# Nanobody changes against a PilZ domain-containing protein

The target was a PilZ domain-containing protein from an unclassified Bradyrhizobium.

Target sequence: MALLFGRKSRSVRRRVNQDAWMSLEGDFAARKCTVVDISENGAKLKIEDPQFIRPQFRLKFSRTDHGRRCKVAWRKGLLLGVEFL

Starting nanobody, numbered sequentially along the chain: QVQLQESGGGLVQTGGSLRLSCKASGRTFDIFKMAWSRQAPGKQREFVASIYVIIGSTYYSGSVKGRFTVSRDNAKETVYLQMNDLKPEDSAVYYCAALRFGYTADSVDGFDYWGRGTQVTVSS

Computed backbone of the complex, before any changes:
Amino acid sequence: MALLFGRKSRSVRRRVNQDAWMSLEGDFAARKCTVVDISENGAKLKIEDPQFIRPQFRLKFSRTDHGRRCKVAWRKGLLLGVEFL
Amino acid sequence: QVQLQESGGGLVQTGGSLRLSCKASGRTFDIFKMAWSRQAPGKQREFVASIYVIIGSTYYSGSVKGRFTVSRDNAKETVYLQMNDLKPEDSAVYYCAALRFGYTADSVDGFDYWGRGTQVTVSS
């Protein structure tokens, strides 16, 4: 079994329930979301109306984070797939 | 549940380098973020650097940015703090801390798991 911290460089997806915030370029208000799974290379986010999320934004895991740039890879229902840049 | 053990501290001259290690054990699967903080005598504990261990994103205090580098070796369950161009004001006890998935902390004071610390002393 590969541990998230103890695992090798290979991408492994972990299912989680982690609060996060999307900081959209041009917008002042961060938008809350839930990280449903996460890997070294990307994440699946749950959020209302993912079709209105701009193609690139910063994903933050605390309100004081600057955030990690990511891009939208796909949208389906309430889910948003992103790749970390 | 999670134990953290720092190592690598010591005495070094101004301008020198040290590398600190923090080995995690126990339920390391749960770790989301690791951080370094430091405390000098008579001063408040201050944030130094942090890393989200899955995605590799790093953050630095202004006082160390450009001189210190935090990194991870997930296979060894270890994070590192490479400290270059050390100054006397970097002298402190350095602490490793961990935050688990499912939790949010706006500062290191919100982390639940802490190591015992390792002393770094930078001589003039």

All structures and effects on binding described here were computed, and none has been tested by experiment.

## I31F and Y52L

The first mutant changed the binder's Ile31 in CDR1, which rested on target Phe5, and Tyr52 in CDR2, which lay against target Phe61 and Asp65 and hydrogen-bonded to the latter. The pair was predicted to diminish binding sharply relative to the start, and gave no reliable pose. Leucine lacks tyrosine's ring and hydroxyl, but either change could have been responsible.

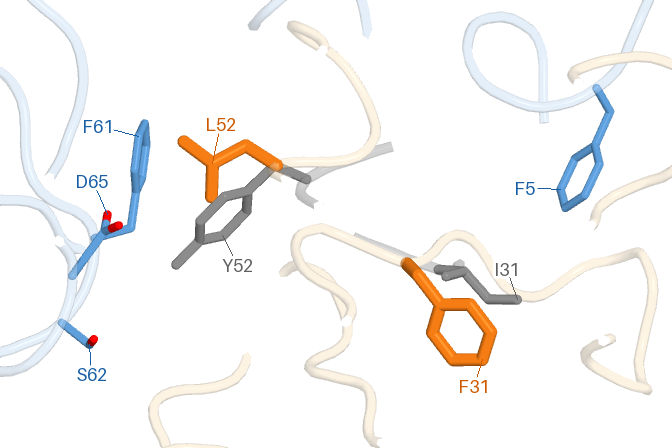
I31F and Y52L near target Phe5, Phe61, Ser62 and Asp65, with old side chains gray, new ones orange and target residues blue. Only one of the repeated predictions is pictured each time, with dashes for its possible hydrogen bonds; a bond that most other predictions lack is treated as absent in the text.

## T104V

Thr104 in the binder's CDR3 touched target Trp21 and Ser62. With valine there, predicted affinity decreased greatly, and the nanobody could not be placed with confidence. Valine keeps threonine's shape but trades its hydroxyl for a methyl. That polarity may have mattered in the starting design, although the contacts showed no hydrogen bond to the target.

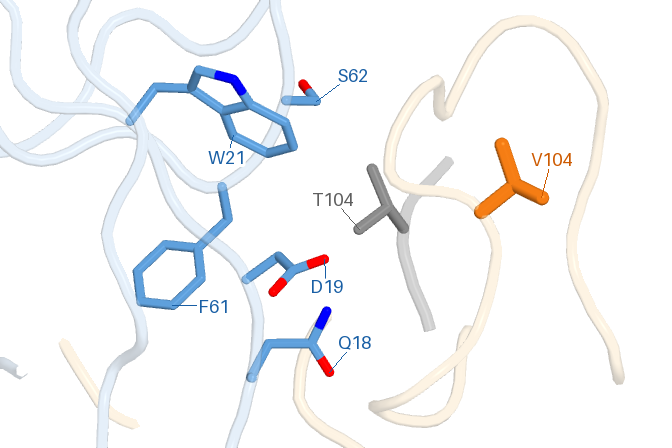
T104V beside target Gln18, Asp19, Trp21, Phe61 and Ser62.

## Y59W and A105S

The binder's Tyr59 in CDR2 lay against target Asp65 and His66, while Ala105 in CDR3 only grazed target Ser62. This mutant scored far below the start, with no dependable pose. Tryptophan might have crowded the target loop, but its effect could not be separated from the serine's.

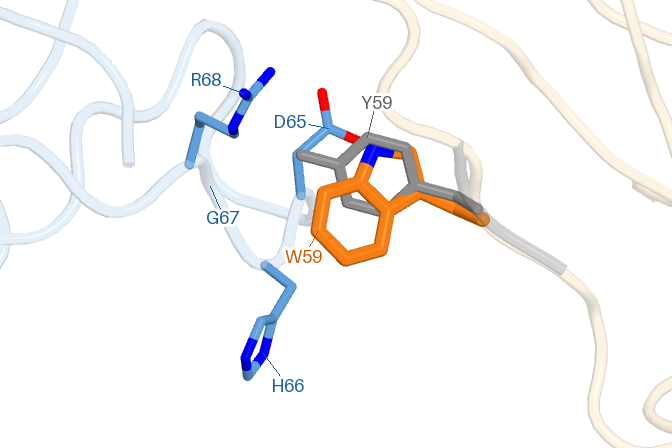
Y59W near target Asp65, His66, Gly67 and Arg68.

## I31H

Here the binder's Ile31, a neighbor of target Phe5, was changed alone. Histidine was computed to be strongly unfavorable. It made no lasting target contact, and the pose shifted: binder Thr28 and Val53 left Phe5, and binder Phe29 left target Leu3. A polar ring probably suited this hydrophobic cluster poorly.

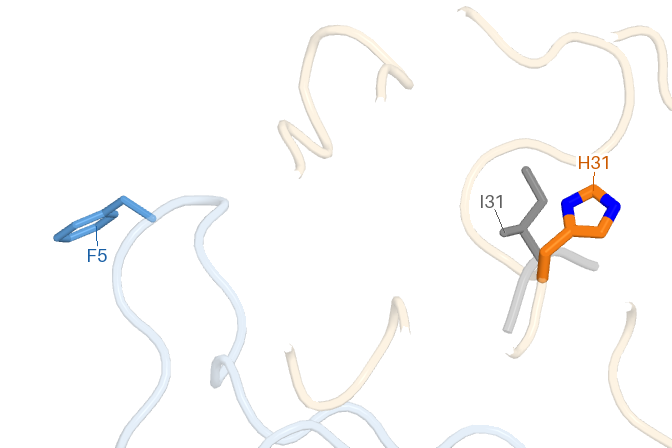
I31H beside target Phe5.

## T28V and G102E

The binder's Thr28 in CDR1 touched target Phe5, and Gly102 in CDR3 hydrogen-bonded through its backbone to target Gln18. Predicted affinity decreased steeply, and no convincing complex emerged. Replacing glycine adds bulk and restricts the backbone, which could have disturbed that bond, though neither change was tried alone.

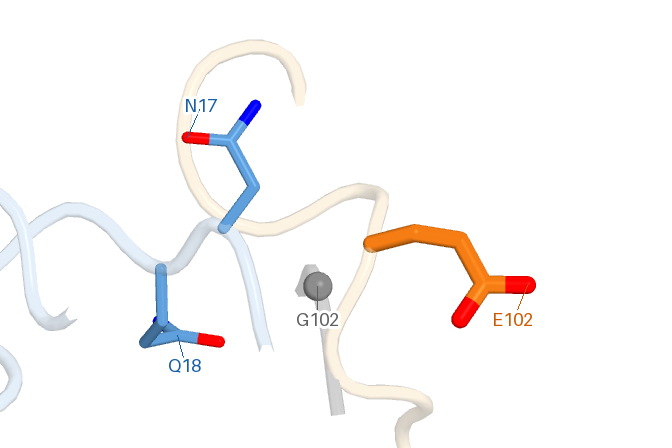
G102E near target Asn17 and Gln18.

## D106Q

Asp106 in the binder's CDR3 hydrogen-bonded to the backbone of target Arg63. It also touched target Thr64 and bonded to it through its own backbone. Glutamine scored far below the start and left the pose uncertain. A short, negative side chain likely fitted this arginine-bearing loop better than a longer, neutral one.

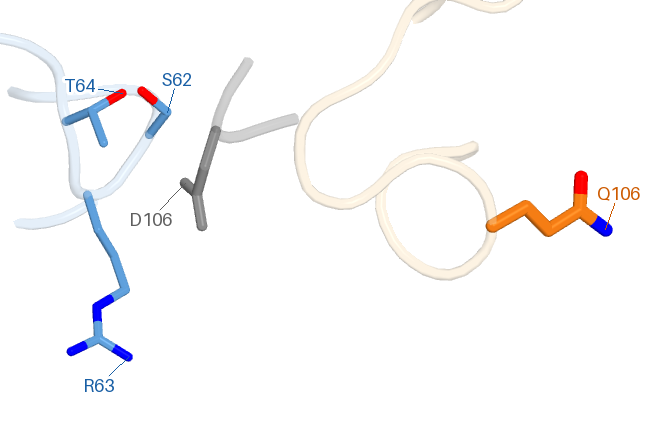
D106Q near target Ser62, Arg63 and Thr64, with the mutant laid onto the earlier design's pose.

## F29Y

The binder's Phe29 in CDR1 touched target Leu3 and Arg14, with a backbone hydrogen bond to the arginine. Tyrosine left predicted affinity essentially unchanged and was not carried forward. It kept both Arg14 interactions but lost Leu3, while binder Thr28 and Glu77 lost target Phe5 and Gly6, respectively. These contacts near the target's N-terminus appeared to matter little.

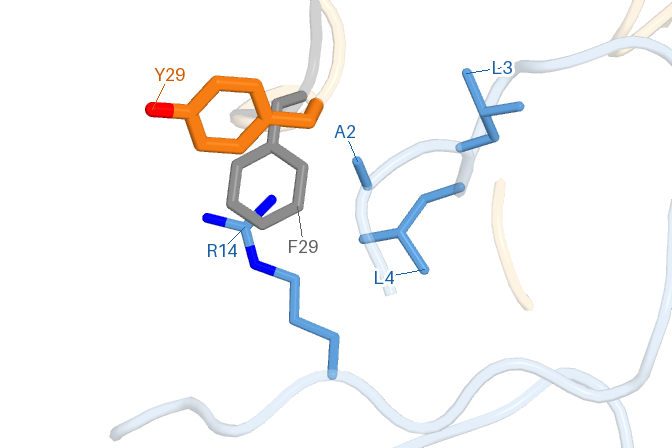
F29Y beside target Ala2, Leu3, Leu4 and Arg14.

## T104H

The binder's Thr104, next to target Trp21 and Ser62, now became histidine. This change was predicted to diminish binding greatly. His104 held no consistent target contact. Binder Phe101 gained a contact with target Gln18, but Thr28, Phe29 and framework Asn74 lost interactions with target Phe5, Leu3 and Gly6, respectively. The ring may have been too large for the spot beside Trp21.

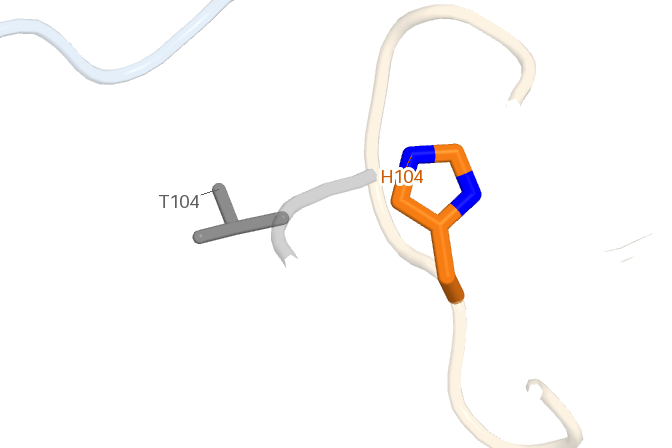
T104H, with the old binder laid onto the new pose and no target residue close enough to be drawn.

## F29S and I55V

This mutant changed the binder's Phe29, on target Leu3 and Arg14, and Ile55 in CDR2, which nestled against target Ile38, Phe61, Arg68 and Phe84. It scored below the start. Both positions kept their backbone hydrogen bonds, to Arg14 and Arg68 respectively, and binder Ile54 gained target Ile38. However, Ser29 lost the ring's packing and Val55 no longer lay against Arg68. Reduced packing was a plausible cause, with each change's share unknown.

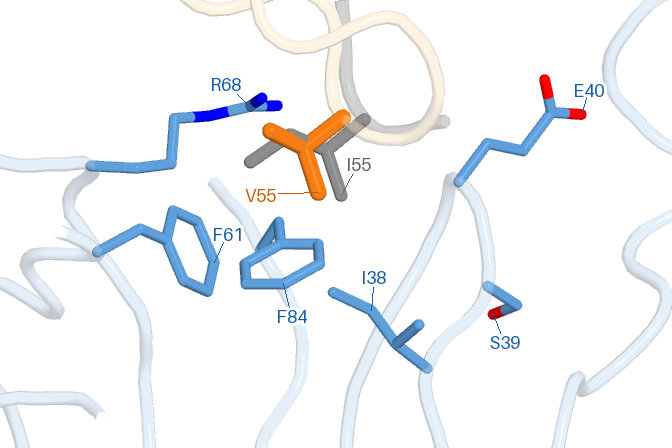
I55V among target Ile38, Ser39, Glu40, Phe61, Arg68 and Phe84.

## S57D

Ser57 in the binder's CDR2 hydrogen-bonded to target Arg68. Aspartate was predicted to boost binding, and this mutant became the best design so far. Asp57 lay against Arg68 and formed a salt bridge with it. The charge pairing apparently outweighed the packing lost between binder Phe29 and target Leu3, binder Ile55 and Arg68, and binder Thr104 and target Ser62.

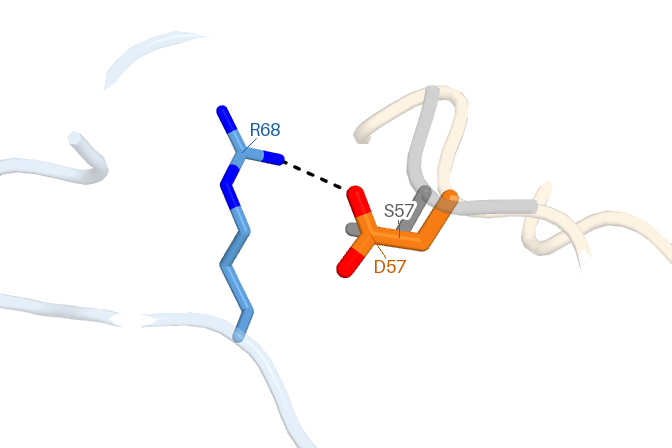
S57D beside target Arg68.

## M34W and V53W

The binder's Met34 in CDR1 and Val53 in CDR2 both touched target Phe5. With tryptophans at both, the mutant scored far below the S57D design. Neither ring stayed in contact with the target, and the pose moved. Binder Ile31, Ile54 and Asp57 lost their packing on target Phe5, Leu4 and Arg68, respectively. Together, the large rings probably overfilled the space that had held Phe5.

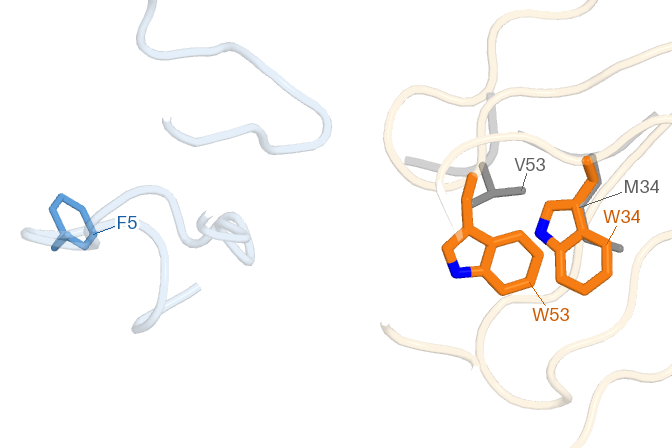
M34W and V53W near target Phe5.

## F32M and G102E

Phe32 in the binder's CDR1 lay against target Gln18 and Phe61, and binder Gly102 made its backbone bond to Gln18. The combination was computed to be highly unfavorable against the best design so far, and yielded no trustworthy pose. Both mutants containing G102E had now fared badly, but losing an aromatic partner for Phe61 could also have explained this one.

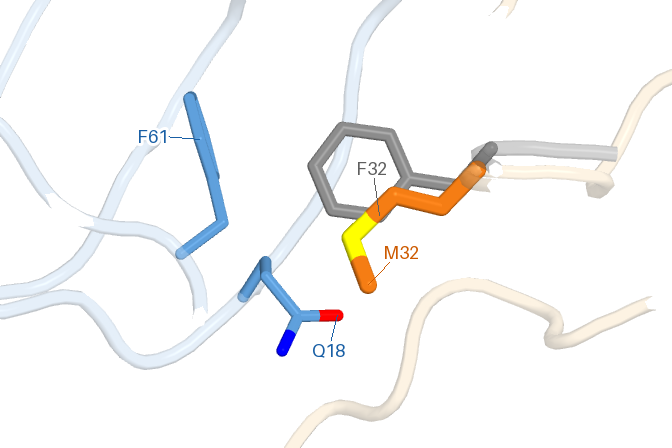
F32M near target Gln18 and Phe61.

## Y52F and L99R

The binder's Tyr52 touched target Phe61 and hydrogen-bonded to Asp65, whereas Leu99 in CDR3 had no regular target contact. Predicted affinity decreased sharply from the best design so far, and the binding position was unresolved. The missing hydroxyl might have been responsible, or the arginine might have disturbed the nanobody's own loop.

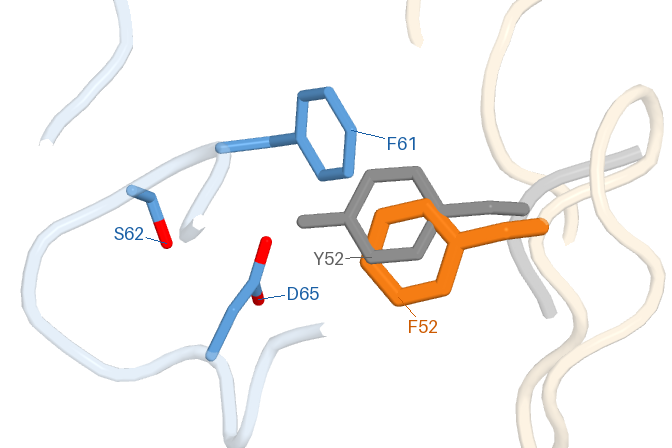
Y52F beside target Phe61, Ser62 and Asp65.

## Y52S and F101M

This mutant changed the binder's Tyr52, partner of target Phe61 and Asp65, and Phe101 in CDR3, which covered target Arg14, Val16 and Ile38. It scored far below the best design so far and had no credible pose. Serine was probably too short to reach Asp65, and methionine lacks phenylalanine's flat face. Their separate effects remained unknown.

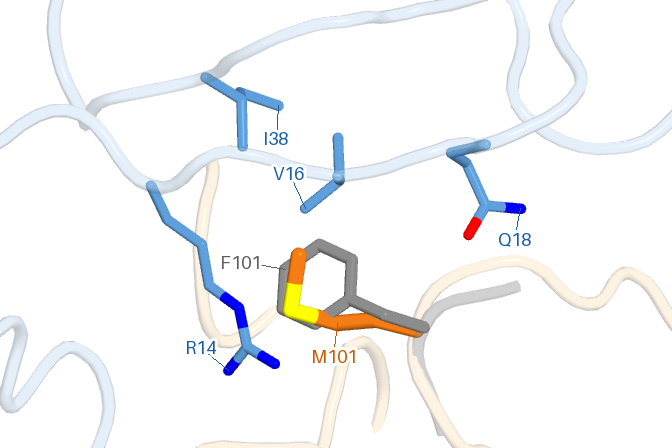
F101M near target Arg14, Val16, Gln18 and Ile38, with the mutant laid onto the earlier design's pose.

## D57P

The binder's Asp57 lay against target Arg68 in a salt bridge. Proline was predicted to diminish binding substantially relative to the best design so far. It still touched Arg68, but the salt bridge was gone. This suggested that charge mattered more than simple contact, although proline could also have strained the backbone.

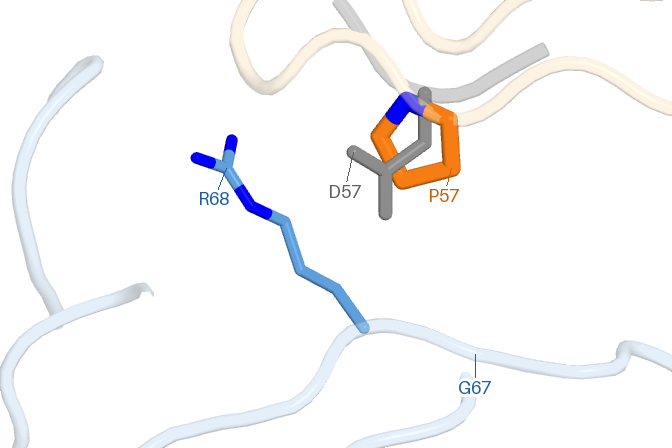
D57P beside target Gly67 and Arg68.

## Y103R and T104V

In CDR3, the binder's Tyr103 made a backbone hydrogen bond to target Gln18, and Thr104 touched target Trp21. Predicted affinity increased, and both changes joined S57D in the best design so far. Arg103 kept the backbone bond and Val104 stayed on Trp21. Binder Asp106 gained packing against target Arg63, while binder Ile31 lost target Phe5.

T104V alone had been strongly unfavorable in the starting design, so its effect may have depended on Arg103, Asp57 or both. The contacts did not explain the reversal, and Y103R was never tried alone.

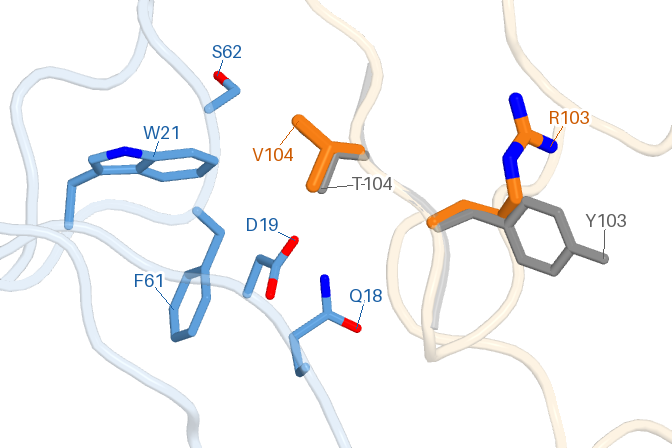
Y103R and T104V near target Gln18, Asp19, Trp21, Phe61 and Ser62.

## F32Y and D57G

The binder's Phe32 rested on target Gln18 and Phe61, and Asp57 paired with target Arg68. This mutant was computed to be very unfavorable beside the best design so far, with no well-defined complex. Glycine cannot form the salt bridge, a likely cost given D57P, but the added hydroxyl at position 32 could also have contributed.

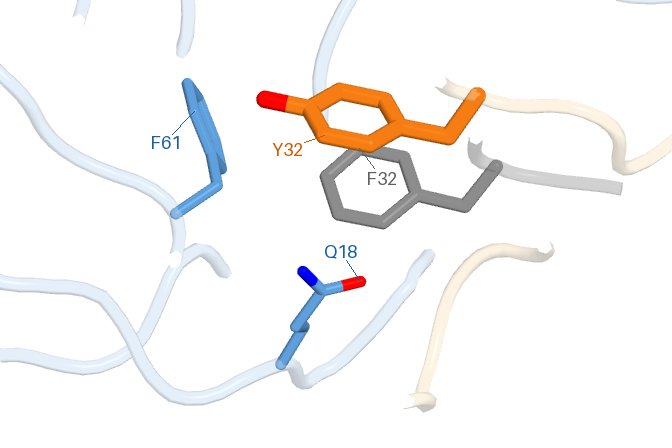
F32Y beside target Gln18 and Phe61.

## Y52F

This change removed only the hydroxyl of the binder's Tyr52, which hydrogen-bonded to target Asp65. The mutant scored far below the best design so far. Phe52 still touched target Phe61 and Asp65, but the bond vanished and the pose shifted. Binder Tyr59 lost its contact with Asp65 and its hydrogen bond to the backbone of target Gly67, while binder Ile54 and Val104 gained target Arg14 and Ser62, respectively. The hydroxyl therefore seemed to anchor CDR2, consistent with the poor showing of every mutant that replaced Tyr52.

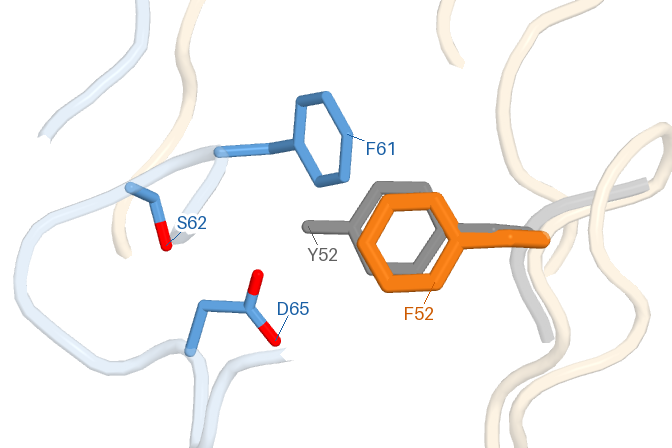
Y52F near target Phe61, Ser62 and Asp65.

## The final design

The best design overall carried S57D, Y103R and T104V. It scored far above the start and had a confidently predicted interface, in which binder Asp106 also formed a salt bridge with target Arg63.

Final sequence: QVQLQESGGGLVQTGGSLRLSCKASGRTFDIFKMAWSRQAPGKQREFVASIYVIIGDTYYSGSVKGRFTVSRDNAKETVYLQMNDLKPEDSAVYYCAALRFGRVADSVDGFDYWGRGTQVTVSS

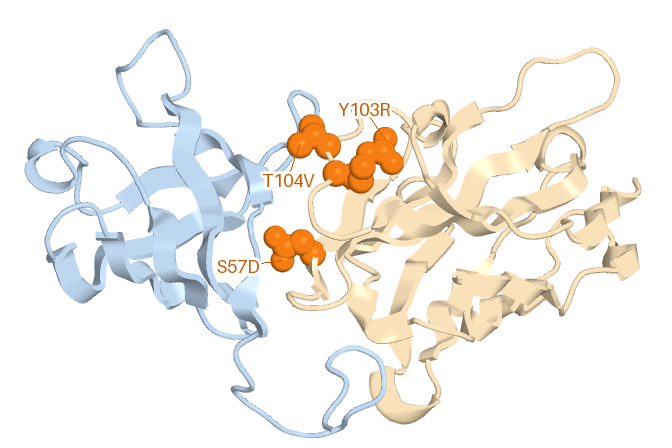
The whole final complex, with the target pale blue, the binder pale orange and side chains that differ from the start as orange spheres.

## What this target wants from a binder

The predictions favored precise polar partners along the target's stretch from Arg63 to Arg68. Single changes gave the clearest support to three binder residues: Tyr52, with its hydroxyl on Asp65; Asp57, paired with Arg68; and Asp106, beside Arg63. The binder's Asp30 and Lys33 added modeled salt bridges to target Arg14 and Asp65, but were never varied.

The modeled packing relied on binder Phe32 against target Phe61, Ile55 against Ile38 and Phe84, Tyr59 against Asp65 and His66, and Phe101 across Arg14, Val16 and Ile38. These were changed only in pairs, so the case for keeping them was less direct. Binder position 29 accepted either phenylalanine or tyrosine beside target Arg14. In CDR3, the predictions favored keeping Gly102, the backbone bonds to target Gln18 and a compact residue at 104 beside target Trp21, with valine succeeding only alongside Arg103 and Asp57.

The predictions argued against removing Tyr52's hydroxyl, neutralizing Asp57 or Asp106, placing histidine at binder positions 31 or 104, and crowding target Phe5 with tryptophans at both 34 and 53.